Interviewer: The target is the hemerythrin HHE cation binding domain protein from Methylophaga.

Target sequence: MTDSKIKHSDAITFLKKEHREVEEAFAQYEELGPKAYVGKKKLADKICAELIVHTQLEEEIIYPAFLEKISGQKDLIDEAQVEHDGAKTLIEEIQQMQADEELFDAKVKVLSEYIEHHVEEEEKEMFPLMKKSSLDLLLLGEKLTERKQQLSRS

Starting binder: NIKYFYKKLEYLYELIKGKLNKEDFRKYWEFYFALKKIFREFKDEEEVEEKAEKLIKELEKFVEEVLQ

Designer: All structures and binding outcomes here are computed predictions, not measurements.

Interviewer: What does Tyr13Lys do in the binder's first helix?

Designer: It ranks lower and is dropped. Neither the start nor the variant has a reliable placement on the target, so contacts cannot explain why.

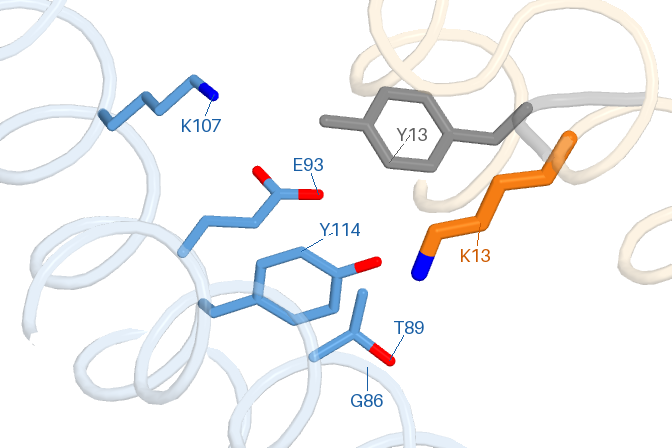
Tyr13Lys with target Thr89 and Glu93, showing the old side chain in gray, the new in orange and target residues in blue. Throughout, dashed lines are the polar contacts of just the one model drawn; the description keeps to bonds found in a majority of the models.

Interviewer: And Phe33Met, in the second helix?

Designer: Predicted affinity falls, again with no trustworthy interface to interpret. Phe33 stays.

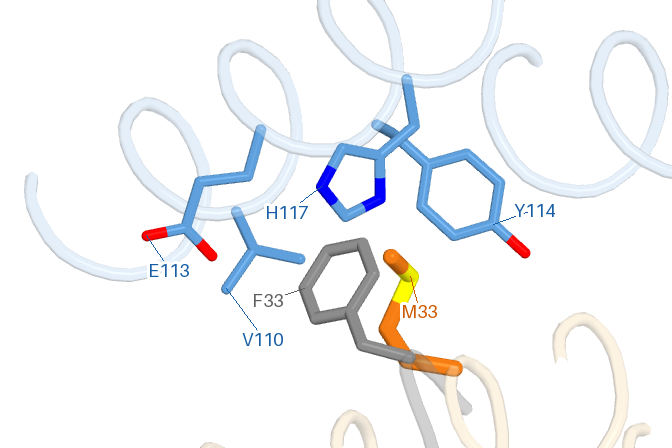
Phe33Met with target Val110, Glu113, Tyr114 and His117.

Interviewer: What about Ile2Met, early in the first helix?

Designer: It ranks about the same, and the placement is still uncertain. The start remains the parent, the design on which mutations are made.

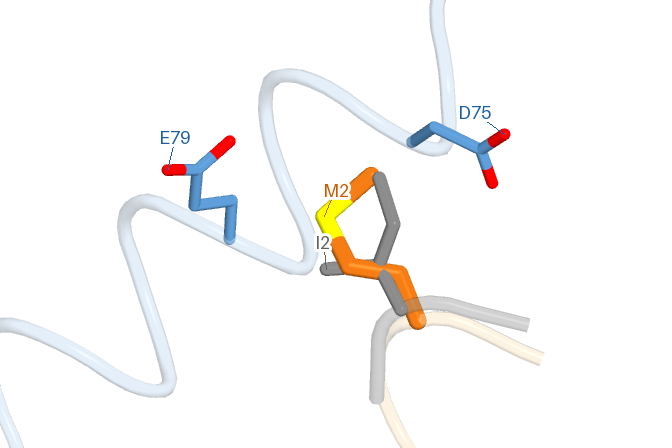
Ile2Met with target Asp75 and Glu79.

Interviewer: How does Lys22Asp fare in the second helix?

Designer: Predicted binding is essentially unchanged. The charge reversal yields no dependable pose and is not kept.

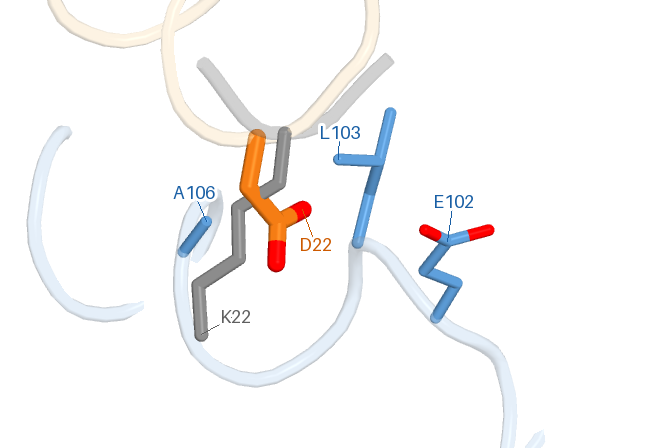
Lys22Asp with target Glu102, Leu103 and Ala106.

Interviewer: And Lys17Ile, in the loop between those helices?

Designer: That is a poorer predicted binder, so Lys17 stays. With the pose unresolved, the reason is unclear.

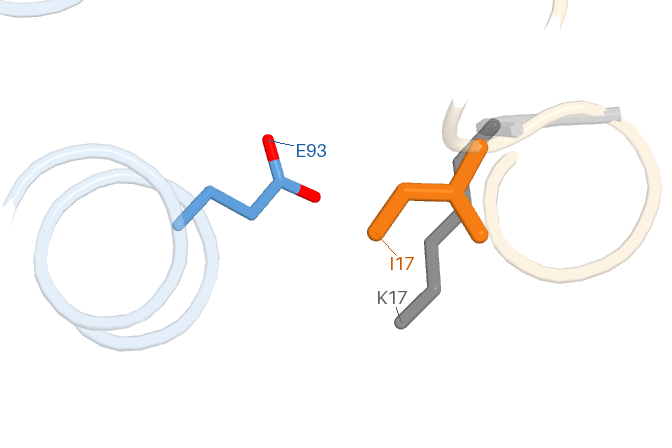
Lys17Ile with target Glu93.

Interviewer: What happens with Lys36Phe, in the second helix?

Designer: It is predicted to boost binding and becomes the parent. The binder now has a defined pose, with Phe36 against target Glu79, Val82 and Glu83. Although that patch is acidic, the valine and the glutamates' carbon stems offer nonpolar surface, which probably suits the ring.

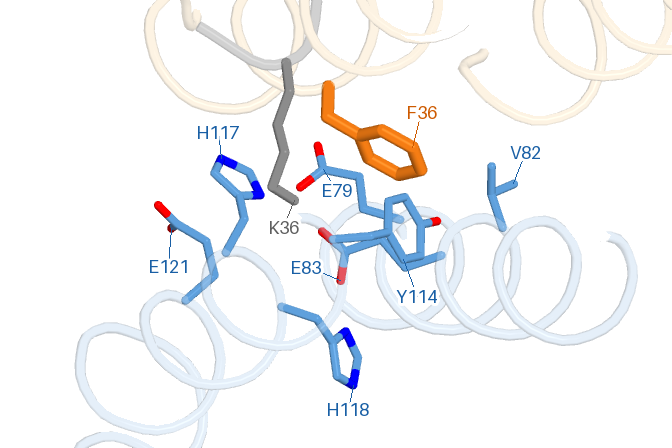
Lys36Phe with target Glu79, Val82 and Glu83.

Interviewer: What about Tyr28Phe/Phe36Arg, both in that helix?

Designer: The pair ranks lower and is discarded. Arg36 forms salt bridges with target Glu83 and Glu121 and hydrogen-bonds to the His117 backbone, while binder Arg40 pairs with target Glu125. However, the ring's packing is gone, binder Ile2 leaves target Asp78, and binder Phe25 leaves target Leu90. The salt bridges may not repay those losses. Position 28 makes no steady contact either way, but could still contribute.

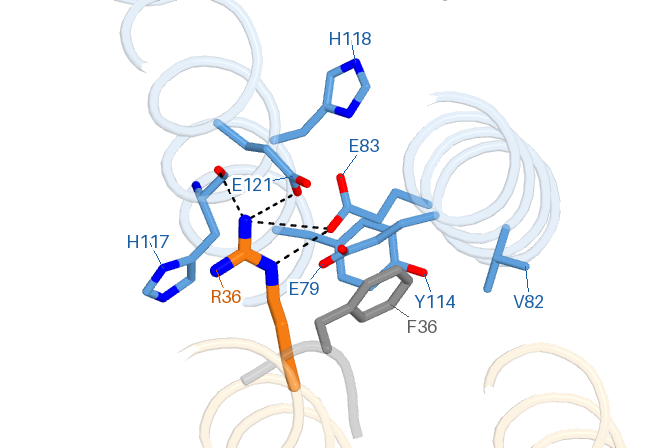
Phe36Arg with target Glu83, His117 and Glu121.

Interviewer: And Tyr6Phe/Asp24Glu/Arg26Glu/Phe36Leu, across the first two helices?

Designer: Predicted affinity rises, and all four carry forward. Phe6 keeps the tyrosine's contact with target Val82 but gives up Asp85 and Gly86, including a backbone hydrogen bond. Leu36 retains only target Glu83, and binder Phe25 gains target Leu103. Positions 24 and 26 have no lasting target contact before or after. The contacts do not clearly explain the gain, and no single mutation can take credit.

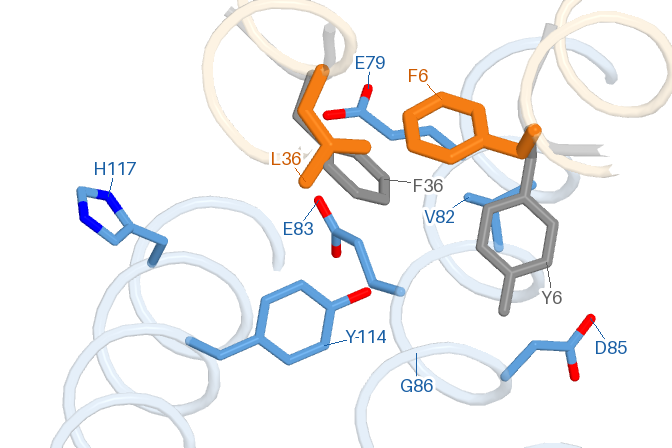
Phe36Leu and Tyr6Phe with target Val82, Glu83, Asp85 and Gly86.

Interviewer: What does Lys22Trp/Phe25Ile do, early in the second helix?

Designer: It ranks far lower, and the parent stays. In the parent, Lys22 rests on target Leu103, and Phe25 nestles among target Leu90, Leu103, Ala106, Lys107 and Val110. The variant cannot be placed reliably. Isoleucine may fill that largely hydrophobic site poorly, or the bulky tryptophan may interfere.

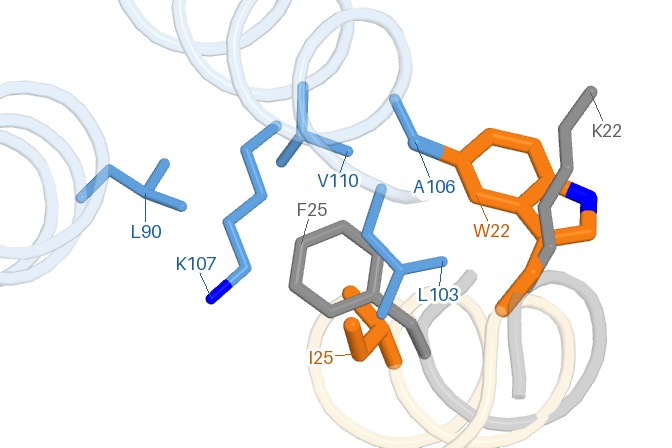
Phe25Ile and Lys22Trp with target Leu90, Leu103 and Val110.

Interviewer: How about Lys3Tyr/Asn21Tyr/Phe25Gln/Phe33Thr, spanning both helices and the loop?

Designer: Predicted affinity falls sharply, and the set is rejected. The pose becomes uncertain. In the parent, Lys3 makes a salt bridge with target Asp78, Asn21 grazes target Leu103, and Phe33 lies against target Val110 and Tyr114. Making both Phe25 and Phe33 polar plausibly costs hydrophobic packing, though the four effects cannot be separated.

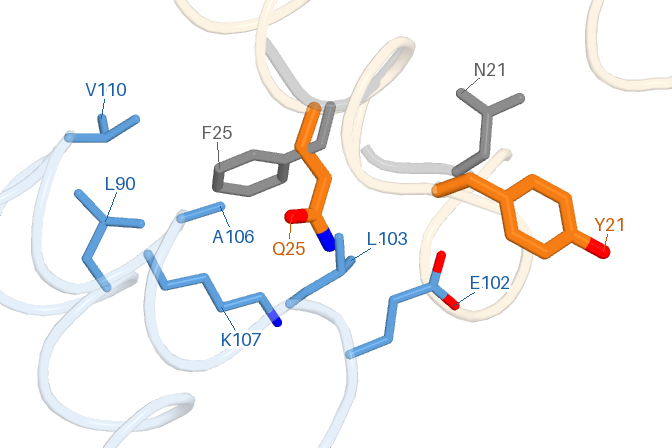
Phe25Gln and Asn21Tyr, laid onto the parent's pose, with target Leu90, Leu103 and Val110.

Interviewer: And Phe6Ile alone, in the first helix?

Designer: It is a much poorer predicted binder, so Phe6 stays. Both side chains touch target Val82, so the contacts do not explain the drop. Perhaps a flat ring fits there better than a branched chain.

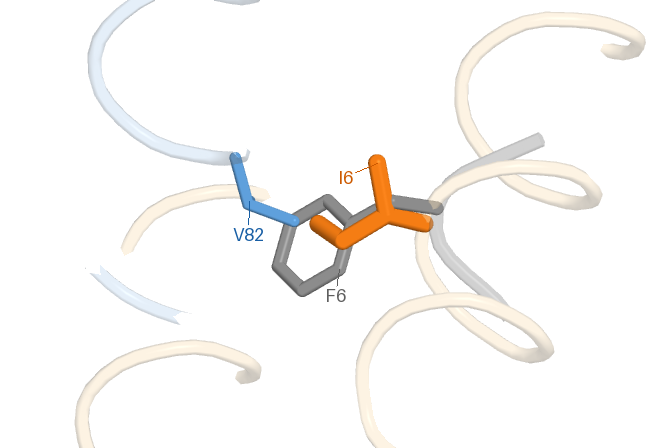
Phe6Ile with target Val82.

Interviewer: What comes of Ile2Val/Lys22Tyr/Trp29Phe/Leu36Ile, across both helices?

Designer: The set is predicted to diminish binding greatly and is dropped. No clear pose remains. In the parent, Ile2 meets target Asp78, Glu79 and Val82, and Trp29 covers target Leu90 and Val110, while Lys22 and Leu36 touch target Leu103 and Glu83, respectively. Smaller side chains at 2 and 29 may leave gaps, but any of the four could be responsible.

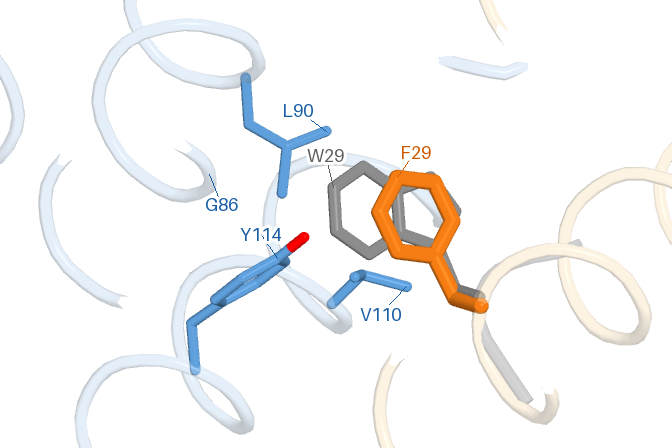
Trp29Phe with target Gly86, Leu90, Val110 and Tyr114.

Interviewer: And Lys3Asn/Tyr13Asp/Lys17Arg/Tyr32Thr, in the helices and loop?

Designer: This ranks far below the parent and is set aside. Its placement is unreliable. The parent's Tyr13 lies against target Thr89 and hydrogen-bonds to Glu93, which binder Lys17 only brushes. Its Tyr32 hydrogen-bonds to target Tyr114 and the backbone of Val82 and Gly86. Possibly Asp13 repels target Glu93, Thr32 cannot reach those partners, or the lost Lys3 salt bridge matters.

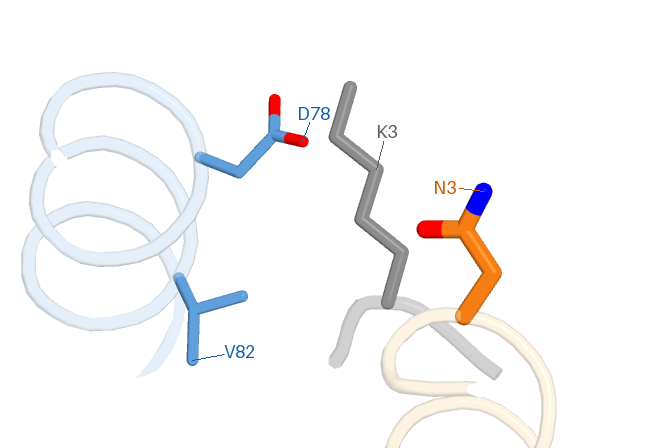
Lys3Asn, laid onto the parent's pose, with target Asp78 and Val82.

Interviewer: What does Ile2Tyr do in the first helix?

Designer: Predicted affinity falls steeply, so Ile2 stays. Tyrosine still touches target Asp78 and Glu79 but misses Val82. Binder Lys3 also loses its salt bridge, and binder Tyr32 its packing against target Gly86, suggesting that the larger ring shifts its neighbours.

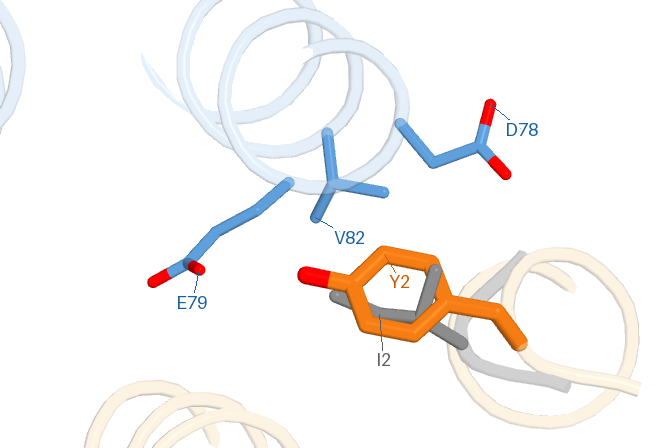
Ile2Tyr with target Asp78, Glu79 and Val82.

Interviewer: And Leu36Asp, in the second helix?

Designer: It is a better predicted binder and the new parent. Aspartate keeps leucine's contact with target Glu83 and adds hydrogen bonds to target Tyr114 and His117, while binder Trp29 gains target Thr89. These gains apparently outweigh the like charge beside Glu83, along with the loss of the binder's Lys3 salt bridge and of its Tyr32 hydrogen bond to target Tyr114.

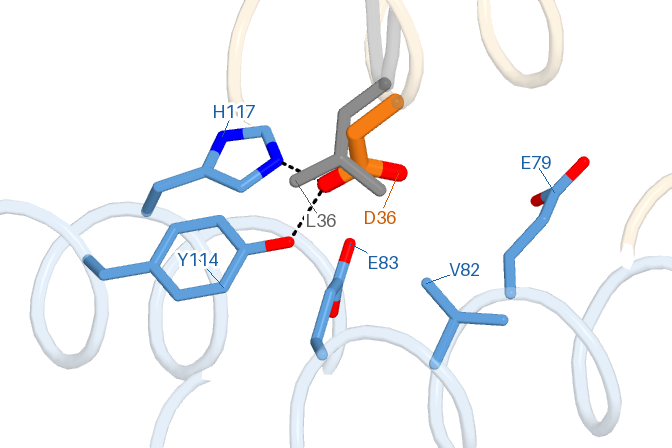
Leu36Asp with target Glu83, Tyr114 and His117.

Interviewer: How does Tyr32His/Asp36Phe fare, one turn apart on that helix?

Designer: It ranks higher, and both mutations are kept. His32 gives up the tyrosine's backbone hydrogen bonds, but stays against target Tyr114 and hydrogen-bonds to it. Phe36 trades aspartate's hydrogen bonds for packing across target Glu79, Val82, Glu83, Tyr114 and His117. Binder Lys3 regains its salt bridge, binder Trp29 reaches target Tyr114, and binder Glu10 no longer sits near target Asp85. Broader packing and less repulsion probably help, but the credit belongs to the pair.

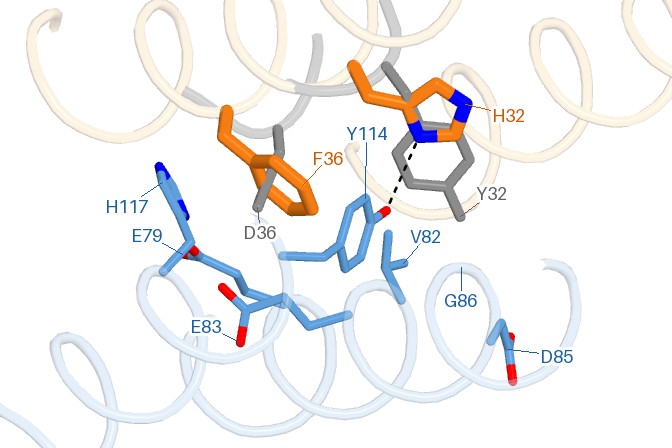
Asp36Phe and Tyr32His with target Val82, Glu83, Tyr114 and His117.

Interviewer: What about Glu26Ala/Phe33Met, also in the second helix?

Designer: That is predicted to diminish binding, so the parent stands. Met33 keeps target Tyr114 and His117 but loses Glu113, and Ala26 lacks the glutamate's faint contact with target Ala106. Binder Phe25 also slips off target Leu90. Thinner packing is a plausible cause.

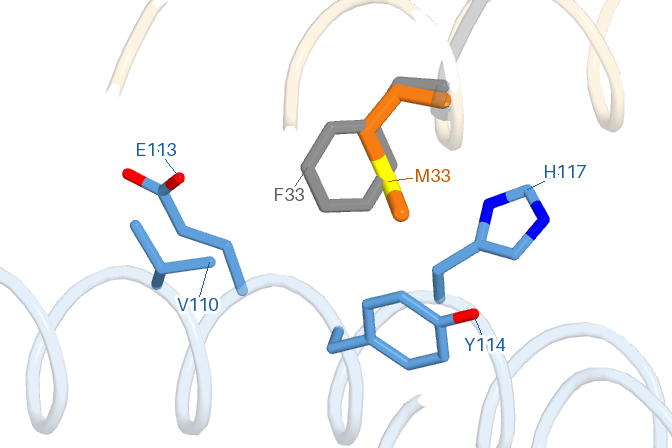
Phe33Met with target Glu113, Tyr114 and His117.

Interviewer: And Ile2Arg/Lys17Leu/Leu20Phe/Phe33Met, across the helices and loop?

Designer: It ranks far lower and is rejected. The pose is no longer dependable. The parent's loop residues Lys17 and Leu20 only skim target Glu93 and Leu103, respectively, whereas its Ile2 and Phe33 sit against the target. Replacing those two may matter more, though this trial cannot show it.

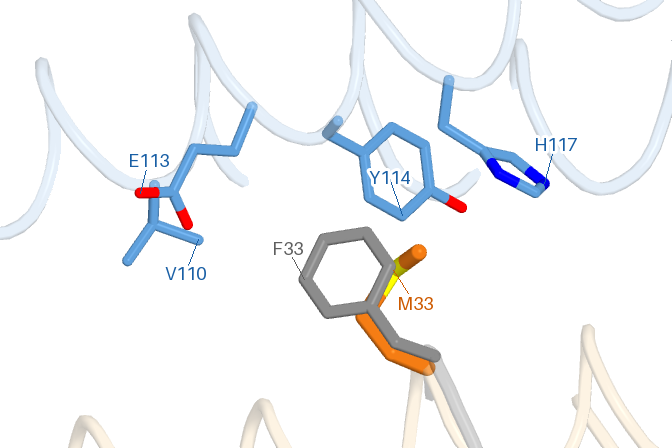
Phe33Met with target Val110, Glu113, Tyr114 and His117.

Interviewer: Which design ranks highest overall?

Designer: The one from the Tyr32His/Asp36Phe trial. It differs from the start by Tyr6Phe/Asp24Glu/Arg26Glu/Tyr32His/Lys36Phe and is a far better predicted binder, with a confidently modelled interface.

Final binder: NIKYFFKKLEYLYELIKGKLNKEEFEKYWEFHFALFKIFREFKDEEEVEEKAEKLIKELEKFVEEVLQ

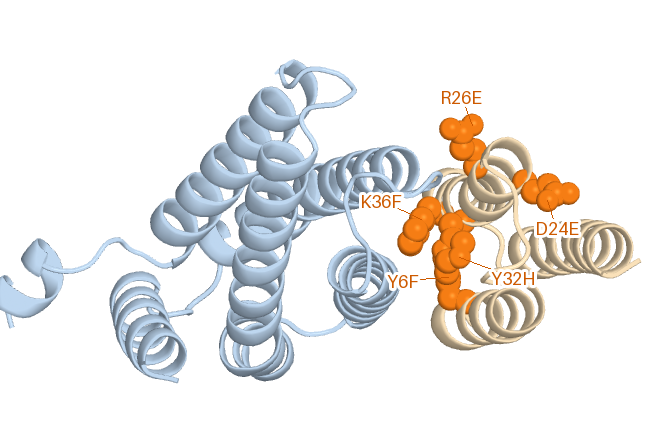
The final complex, with the target pale blue, the binder pale orange and side chains that differ from the start as orange spheres.

Interviewer: What does this target want from a binder?

Designer: The predictions favor an aromatic face on the binder's second helix. Phe25 and Trp29 cover the hydrophobic surface around target Leu90 and Val110, while His32, Phe33 and Phe36 gather around target Tyr114. At position 36, aspartate outranks leucine, and phenylalanine paired with His32 does better still, which suggests that reaching target Tyr114 and His117 is valuable. Nearby, binder Arg40 forms salt bridges with target Glu79, Glu83 and Glu121, though no trial varies it.

On the first helix, they favor a compact hydrophobic Ile2, an aromatic ring at 6 against target Val82, and Tyr13 hydrogen-bonded to target Glu93. Lys3 pairs with target Asp78, although one improved design lacks that bridge.

They argue against tyrosine at 2, isoleucine at 6 and lysine at 36, despite its acidic surroundings. Methionine at 33 ranks lower wherever it appears. Arginine at 36 and smaller or polar replacements for Phe25 and Trp29 also look unfavorable, though that evidence comes only from combined mutations.